Substitutions in a minibinder against an HNH nuclease domain-containing protein

The target was an HNH nuclease domain-containing protein from Cyanobacteriota.

Target sequence, possibly a single domain: METNSADNLARLYGELFVLLQQEEKLRQETERKLEKAKAVIDPRKQFNNWLKTNSGQTWKRKQFELQGSMCAACKTSLRFEDAVVHHVLPLKDFGSAANKPENFKLLHPGCNLAIGTKIVDF

Starting minibinder: SEIEEGMRLVRILVRRLRGRPGDAEELRALIHQIAKVARAHAARAAREGDHDERLLRFLVRILRLYQRWLEADEGEQRRIVEEIYRAVMNF

All the structures here, and every gain, loss or tie, were computed rather than measured.

The first mutant carried E25Q in binder helix 2, where Glu25 only grazed target Ala97. With E25Q, the predicted association with the target seemed to hold. Gln25 made the same faint contact, suggesting that the charge mattered little in this setting. The starting design remained the baseline, meaning the best design so far.

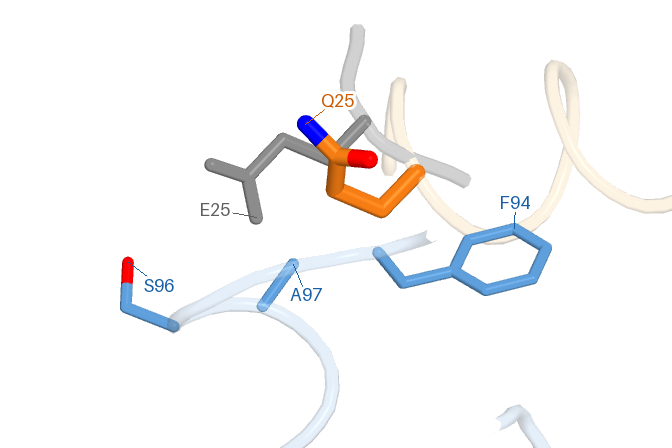
E25Q, with the old side chain in gray, the new one in orange, and target Phe94, Ser96 and Ala97 in blue. Only one of the repeated predictions is pictured each time, with dashes for its possible hydrogen bonds; some don't hold up in repeat predictions, and the text doesn't count them.

R8Y replaced Arg8 in binder helix 1, which had no lasting contact with the target. Summary for R8Y: a neutral change in the prediction, so it was not kept. Tyr8 found no stable partner either, which probably explained the tie. Elsewhere, binder His41 stopped packing against target Tyr13.

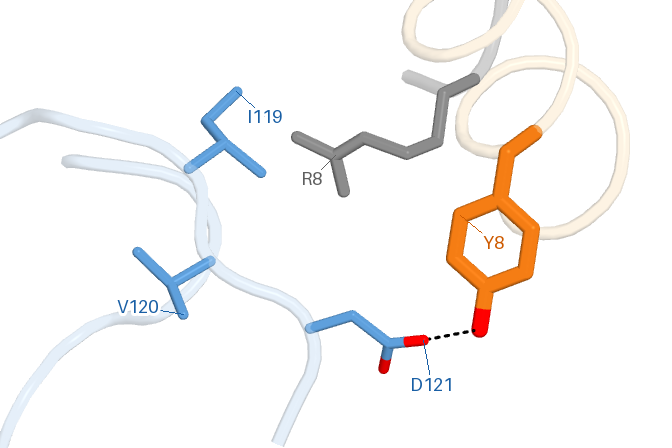
R8Y beside target Ile119, Val120 and Asp121.

R16T changed another helix 1 arginine without a consistent target partner. Honestly, the R16T mutant looked like a wash in the model. Thr16 brushed target Val88 and Asn103, and contacts appeared elsewhere, including a salt bridge from binder Arg15 to target Asp121. These brought no evident benefit, and the baseline stood.

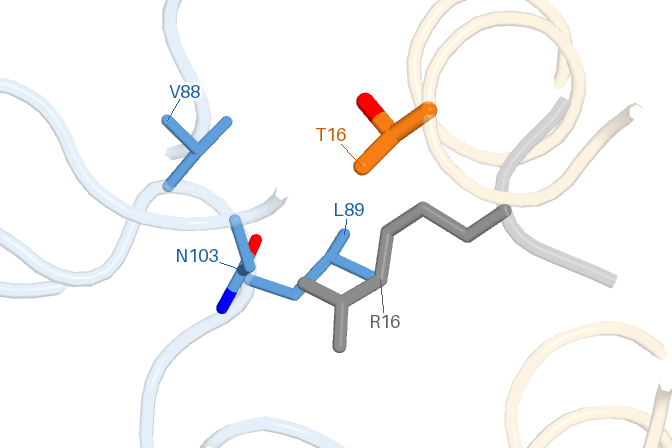
R16T near target Val88, Leu89 and Asn103, with the old binder superimposed on the new pose.

E25N put a shorter, uncharged side chain where binder Glu25 skimmed target Ala97. With E25N, the modelled association seemed unchanged. Asn25 rested more fully against Ala97, but an alanine offers little surface to bury, perhaps too little to matter. Glu25 stayed.

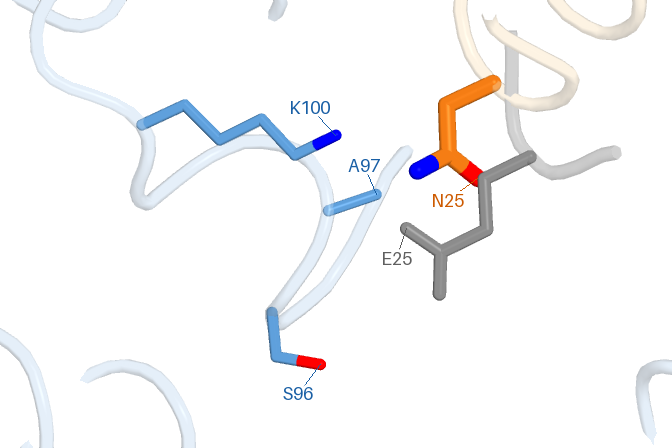
E25N beside target Ser96, Ala97 and Lys100.

E53D+V60M altered binder helix 3. Glu53 had hydrogen-bonded to target Asn8 and lain against Leu9 and Leu12, while binder Val60 sat on target Glu15 and Leu16. Summary for E53D+V60M: a large predicted setback, and both were dropped. The mutant could not be placed reliably on the target. Aspartate may have been too short or methionine too bulky, but the pair did not separate those possibilities.

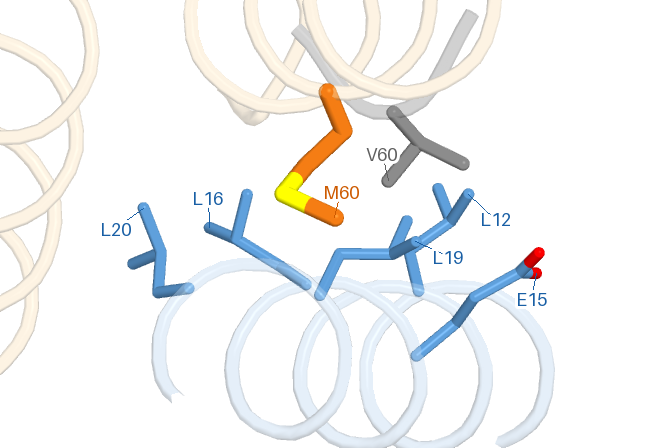
V60M, with the mutant overlaid on the earlier pose, among target Leu12, Glu15, Leu16, Leu19 and Leu20.

R64A removed the helix 3 arginine that formed a salt bridge with target Glu15. Honestly, the prediction looked like a tie, and Arg64 stayed. Ala64 made only glancing contact with target Leu19. The bridge was apparently dispensable, as salt bridges often are when water competes for both partners.

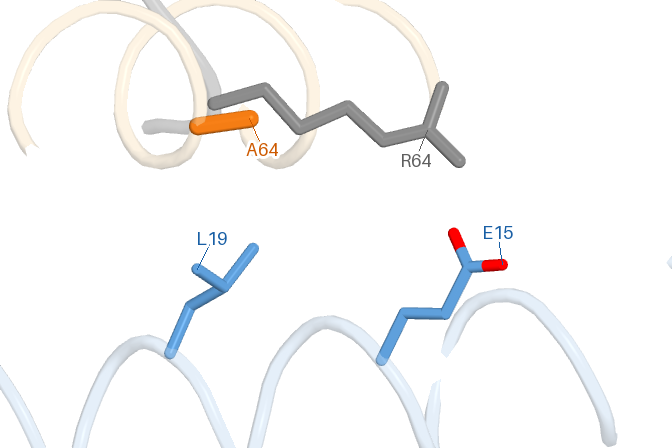
R64A opposite target Glu15 and Leu19.

E5R reversed the charge of Glu5 in binder helix 1, which had no regular target contact. With E5R, the predicted association seemed to improve, and this mutant became the baseline. Arg5 formed a salt bridge with target Asp93 and leaned on Ile119. Along the helix, binder Leu9 and Leu13 now met target Phe94, and binder Ile12 met target Leu89. A complementary charge near Asp93 plausibly helped seat the whole helix.

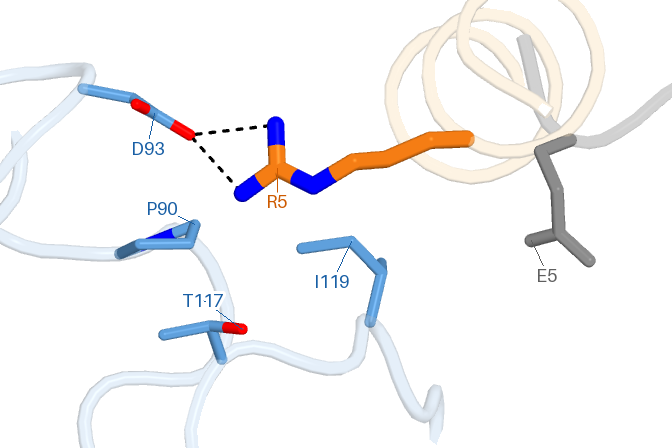
E5R among target Pro90, Asp93, Thr117 and Ile119.

E53M changed only binder Glu53, the helix 3 partner of target Asn8, Leu9 and Leu12. Summary for E53M: a severe computed setback, not carried forward. No trustworthy bound arrangement emerged, so there were no new contacts to read. Methionine kept roughly the length without the charge, and the earlier aspartate kept the charge without the length. The position may need both, although V60M clouded the aspartate result.

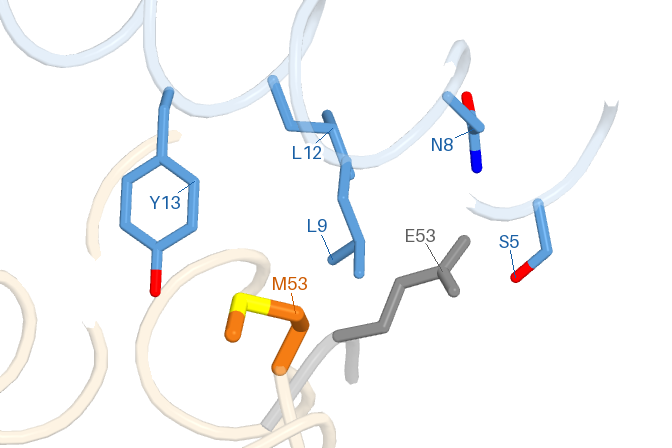
E53M, with the mutant overlaid on the earlier pose, near target Asn8, Leu9, Leu12 and Tyr13.

R16Q revisited helix 1. In this baseline, binder Arg16 lay against target Leu89 and Asn103 and hydrogen-bonded to Asn103 and the Glu102 backbone. Honestly, the R16Q mutant looked like a big predicted improvement, and it became the baseline. Gln16 preserved those contacts and added packing against Glu102. Binder Arg8 gained a hydrogen bond to the target Ile119 backbone, and binder Leu9 reached target Leu89 and Asp93. The smaller, neutral amide may have let the helix fit more snugly while supplying the same hydrogen bonds.

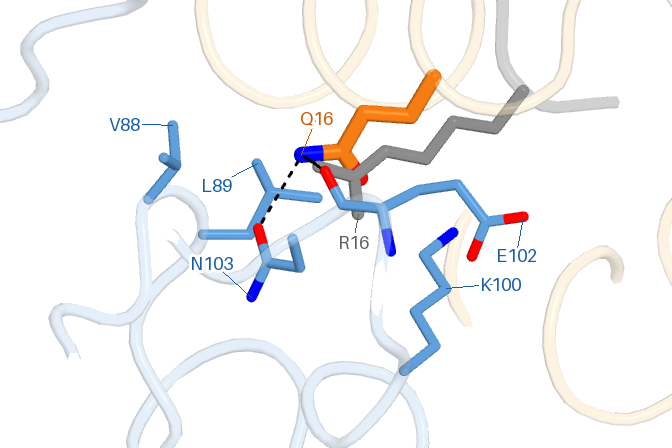
R16Q among target Val88, Leu89, Lys100, Glu102 and Asn103.

E26L replaced Glu26 in binder helix 2, which formed a salt bridge with target Lys100. With E26L, the computed association seemed to deteriorate, so Glu26 stayed. Leu26 had no persistent partner, and the contacts just gained by binder Arg8 and Leu9 disappeared, although others formed. Leucine apparently gave up a polar interaction without finding a hydrophobic one.

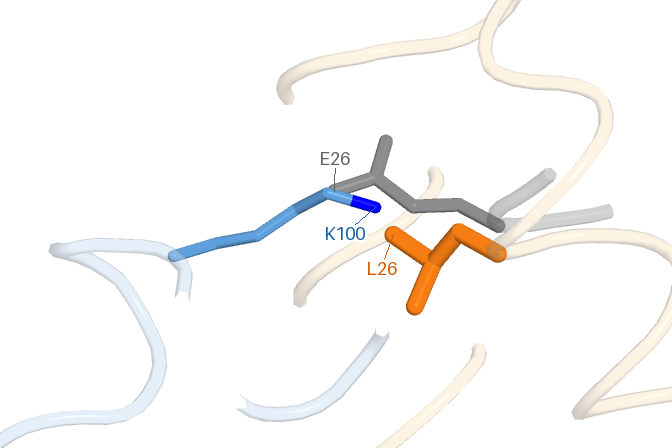
E26L beside target Lys100.

L70Y enlarged a helix 3 leucine that rested on target Leu26. Summary for L70Y: a major predicted setback, and the baseline stood. Tyr70 still touched that leucine, and binder Tyr66 and Ile31 gained packing on target Leu26 and Glu23, respectively. The contacts did not explain the drop.

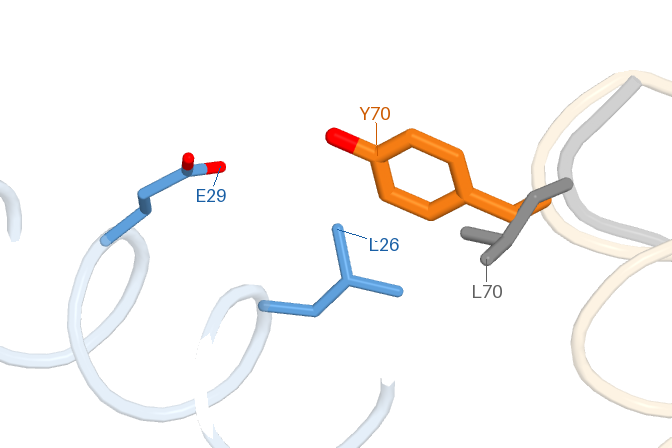
L70Y near target Leu26 and Glu29.

R8T shortened Arg8 in binder helix 1, which by now lay against target Ile119 and hydrogen-bonded to its backbone. Honestly, the R8T mutant looked like an improvement in the model, and it became the baseline. Thr8 kept the packing but lost the hydrogen bond. A compact side chain might cover Ile119 at less cost in flexibility than arginine, and with less bulk than the earlier tyrosine, but the contacts alone did not account for the gain.

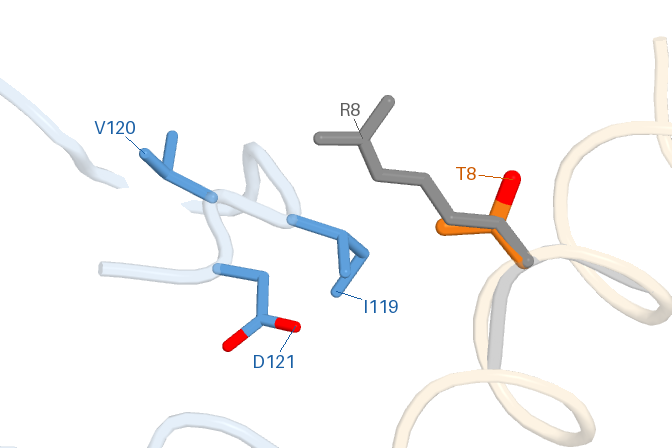
R8T beside target Ile119, Val120 and Asp121.

E26L came up again on this baseline, where binder Glu26 still paired with target Lys100. With E26L, the predicted association again seemed to weaken, and it was discarded. Leu26 scarcely reached target Ala97, while binder Leu9 and Gln16 both lost packing against target Leu89. The repeat suggested that leucine here also disturbed the seating of helix 1.

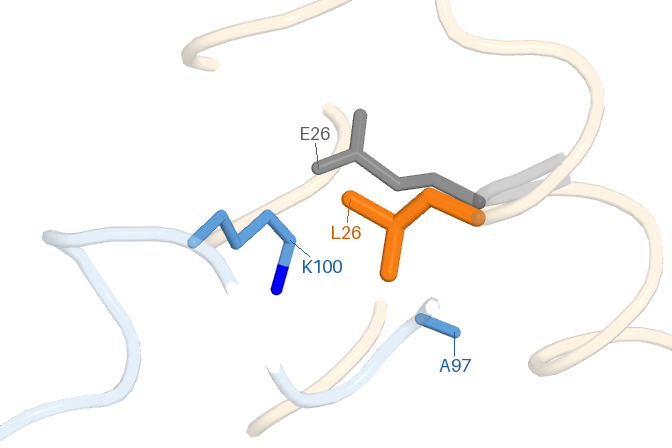
E26L near target Ala97 and Lys100.

L13G+E26Q combined a helix 1 change at Leu13, which touched target Leu89, with a helix 2 change at Glu26, the partner of target Lys100. Summary for L13G+E26Q: a predicted improvement, and both entered the baseline. Gly13 only grazed target Leu89 and Phe94, while Gln26 settled against Phe94. Binder Asp23 and Glu25 took over the pairing with Lys100, and binder Arg5 gained a hydrogen bond to the target Thr117 backbone, though binder Gln16 lost its bond to the target Glu102 backbone. The replacement salt bridges, absent with E26L, may have made Glu26 expendable. Neither substitution could be credited alone.

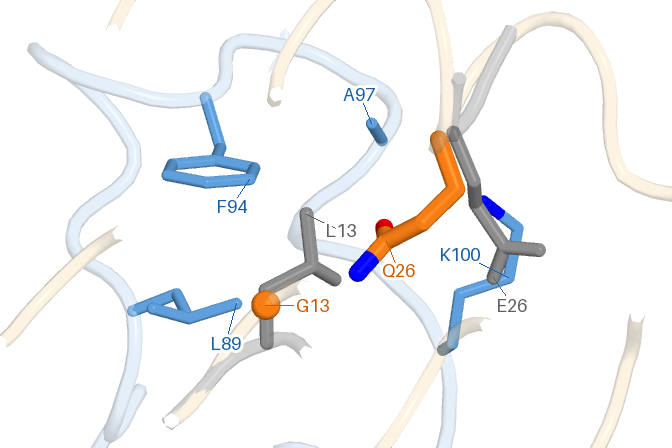
L13G+E26Q among target Leu89, Phe94, Ala97 and Lys100.

R39I replaced Arg39 in binder helix 2, which lay on target Leu20 and formed a salt bridge with Glu24, close to the like charge of target Arg27. Honestly, the R39I mutant looked like a long step backward in the prediction, and it was dropped. Ile39 held no stable contact, and binder His32 lost its packing against Arg27. Arginine's reach and salt bridge probably outweighed any repulsion.

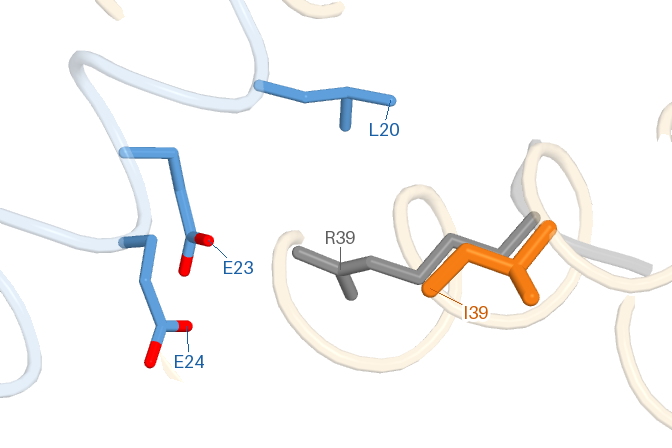
R39I opposite target Leu20, Glu23 and Glu24.

Q16W put a large aromatic group in helix 1, where binder Gln16 contacted target Leu89, Glu102 and Asn103 and hydrogen-bonded to Asn103. With Q16W, the modelled association seemed to deteriorate, so Gln16 stayed. Trp16 touched the same residues plus target Val88 but lacked the hydrogen bond. Its bulk may have suited this partly polar patch poorly.

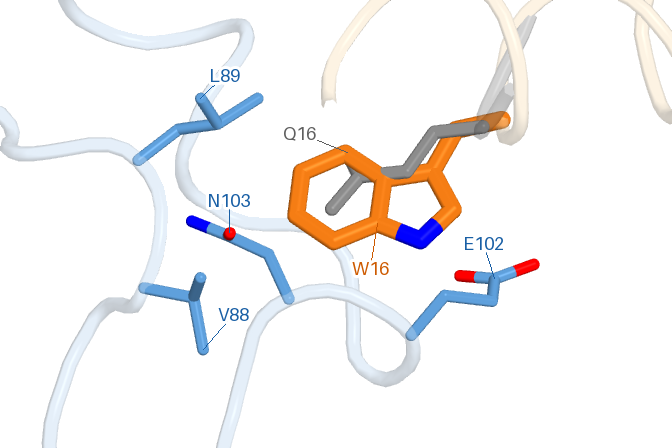
Q16W among target Val88, Leu89, Glu102 and Asn103.

Q16L+Q67R changed the same Gln16 along with Gln67 in binder helix 3, which lightly touched target Leu19, Gln22 and Leu26. Summary for Q16L+Q67R: a neutral change by computation, and neither was kept. Binder Leu16 retained only packing against target Asn103, while Arg67 lay on target Leu19. Gains elsewhere included a hydrogen bond from binder His32 to target Arg27. Either leucine was tolerated or the gains offset its cost; the pair could not show which.

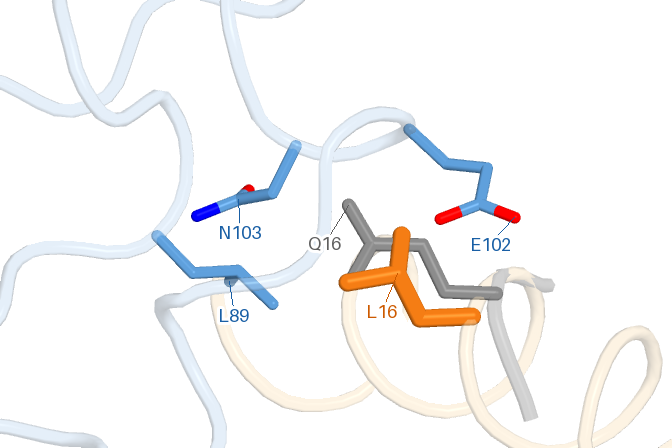
Q16L beside target Leu89, Glu102 and Asn103.

The best design overall carried E5R+R8T+L13G+R16Q+E26Q. It was predicted to be far better than the start, with a confidently modelled interface.

Its sequence: SEIERGMTLVRIGVRQLRGRPGDAEQLRALIHQIAKVARAHAARAAREGDHDERLLRFLVRILRLYQRWLEADEGEQRRIVEEIYRAVMNF

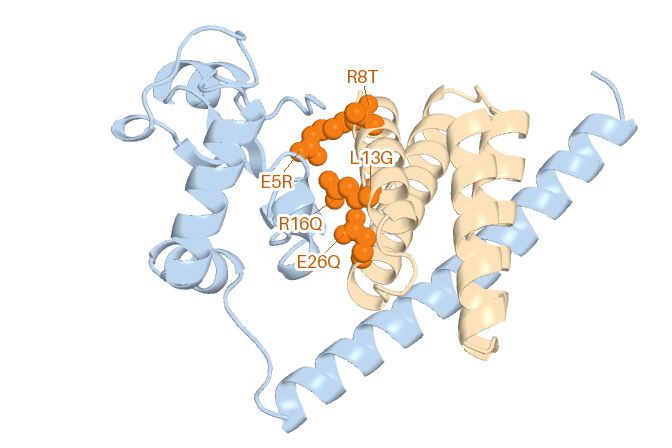
The whole final complex, with the target in pale blue, the binder in pale orange, and side chains that differ from the start as orange spheres.

The predictions favored a binder covering two regions of the target. Along the target helix from Leu9 to Arg27, binder Ala38, Ala42, Leu56, Val60 and Leu63 supplied small or aliphatic side chains for a leucine-rich surface, while binder His41 and His51 hydrogen-bonded to target Tyr13. Most of these were never varied. The strongest evidence on this side was for keeping the binder's glutamate at 53, a long positive side chain at 39 facing target Glu24, and leucine rather than tyrosine at 70. The salt bridge from binder Arg64 appeared optional.

All the predicted gains came from substitutions facing the other region, target Val88 to Asp121. There the models favored arginine at binder position 5 for target Asp93, a compact threonine at 8 for target Ile119, and a neutral, hydrogen-bonding glutamine at 16 for target Asn103. They also favored binder Gly13 and Gln26 together near target Phe94, with acidic binder side chains within reach of target Lys100. They disfavored tryptophan at binder position 16, leucine at 26, isoleucine at 39 and methionine at 53, each of which traded an engaged polar side chain for a hydrophobic one.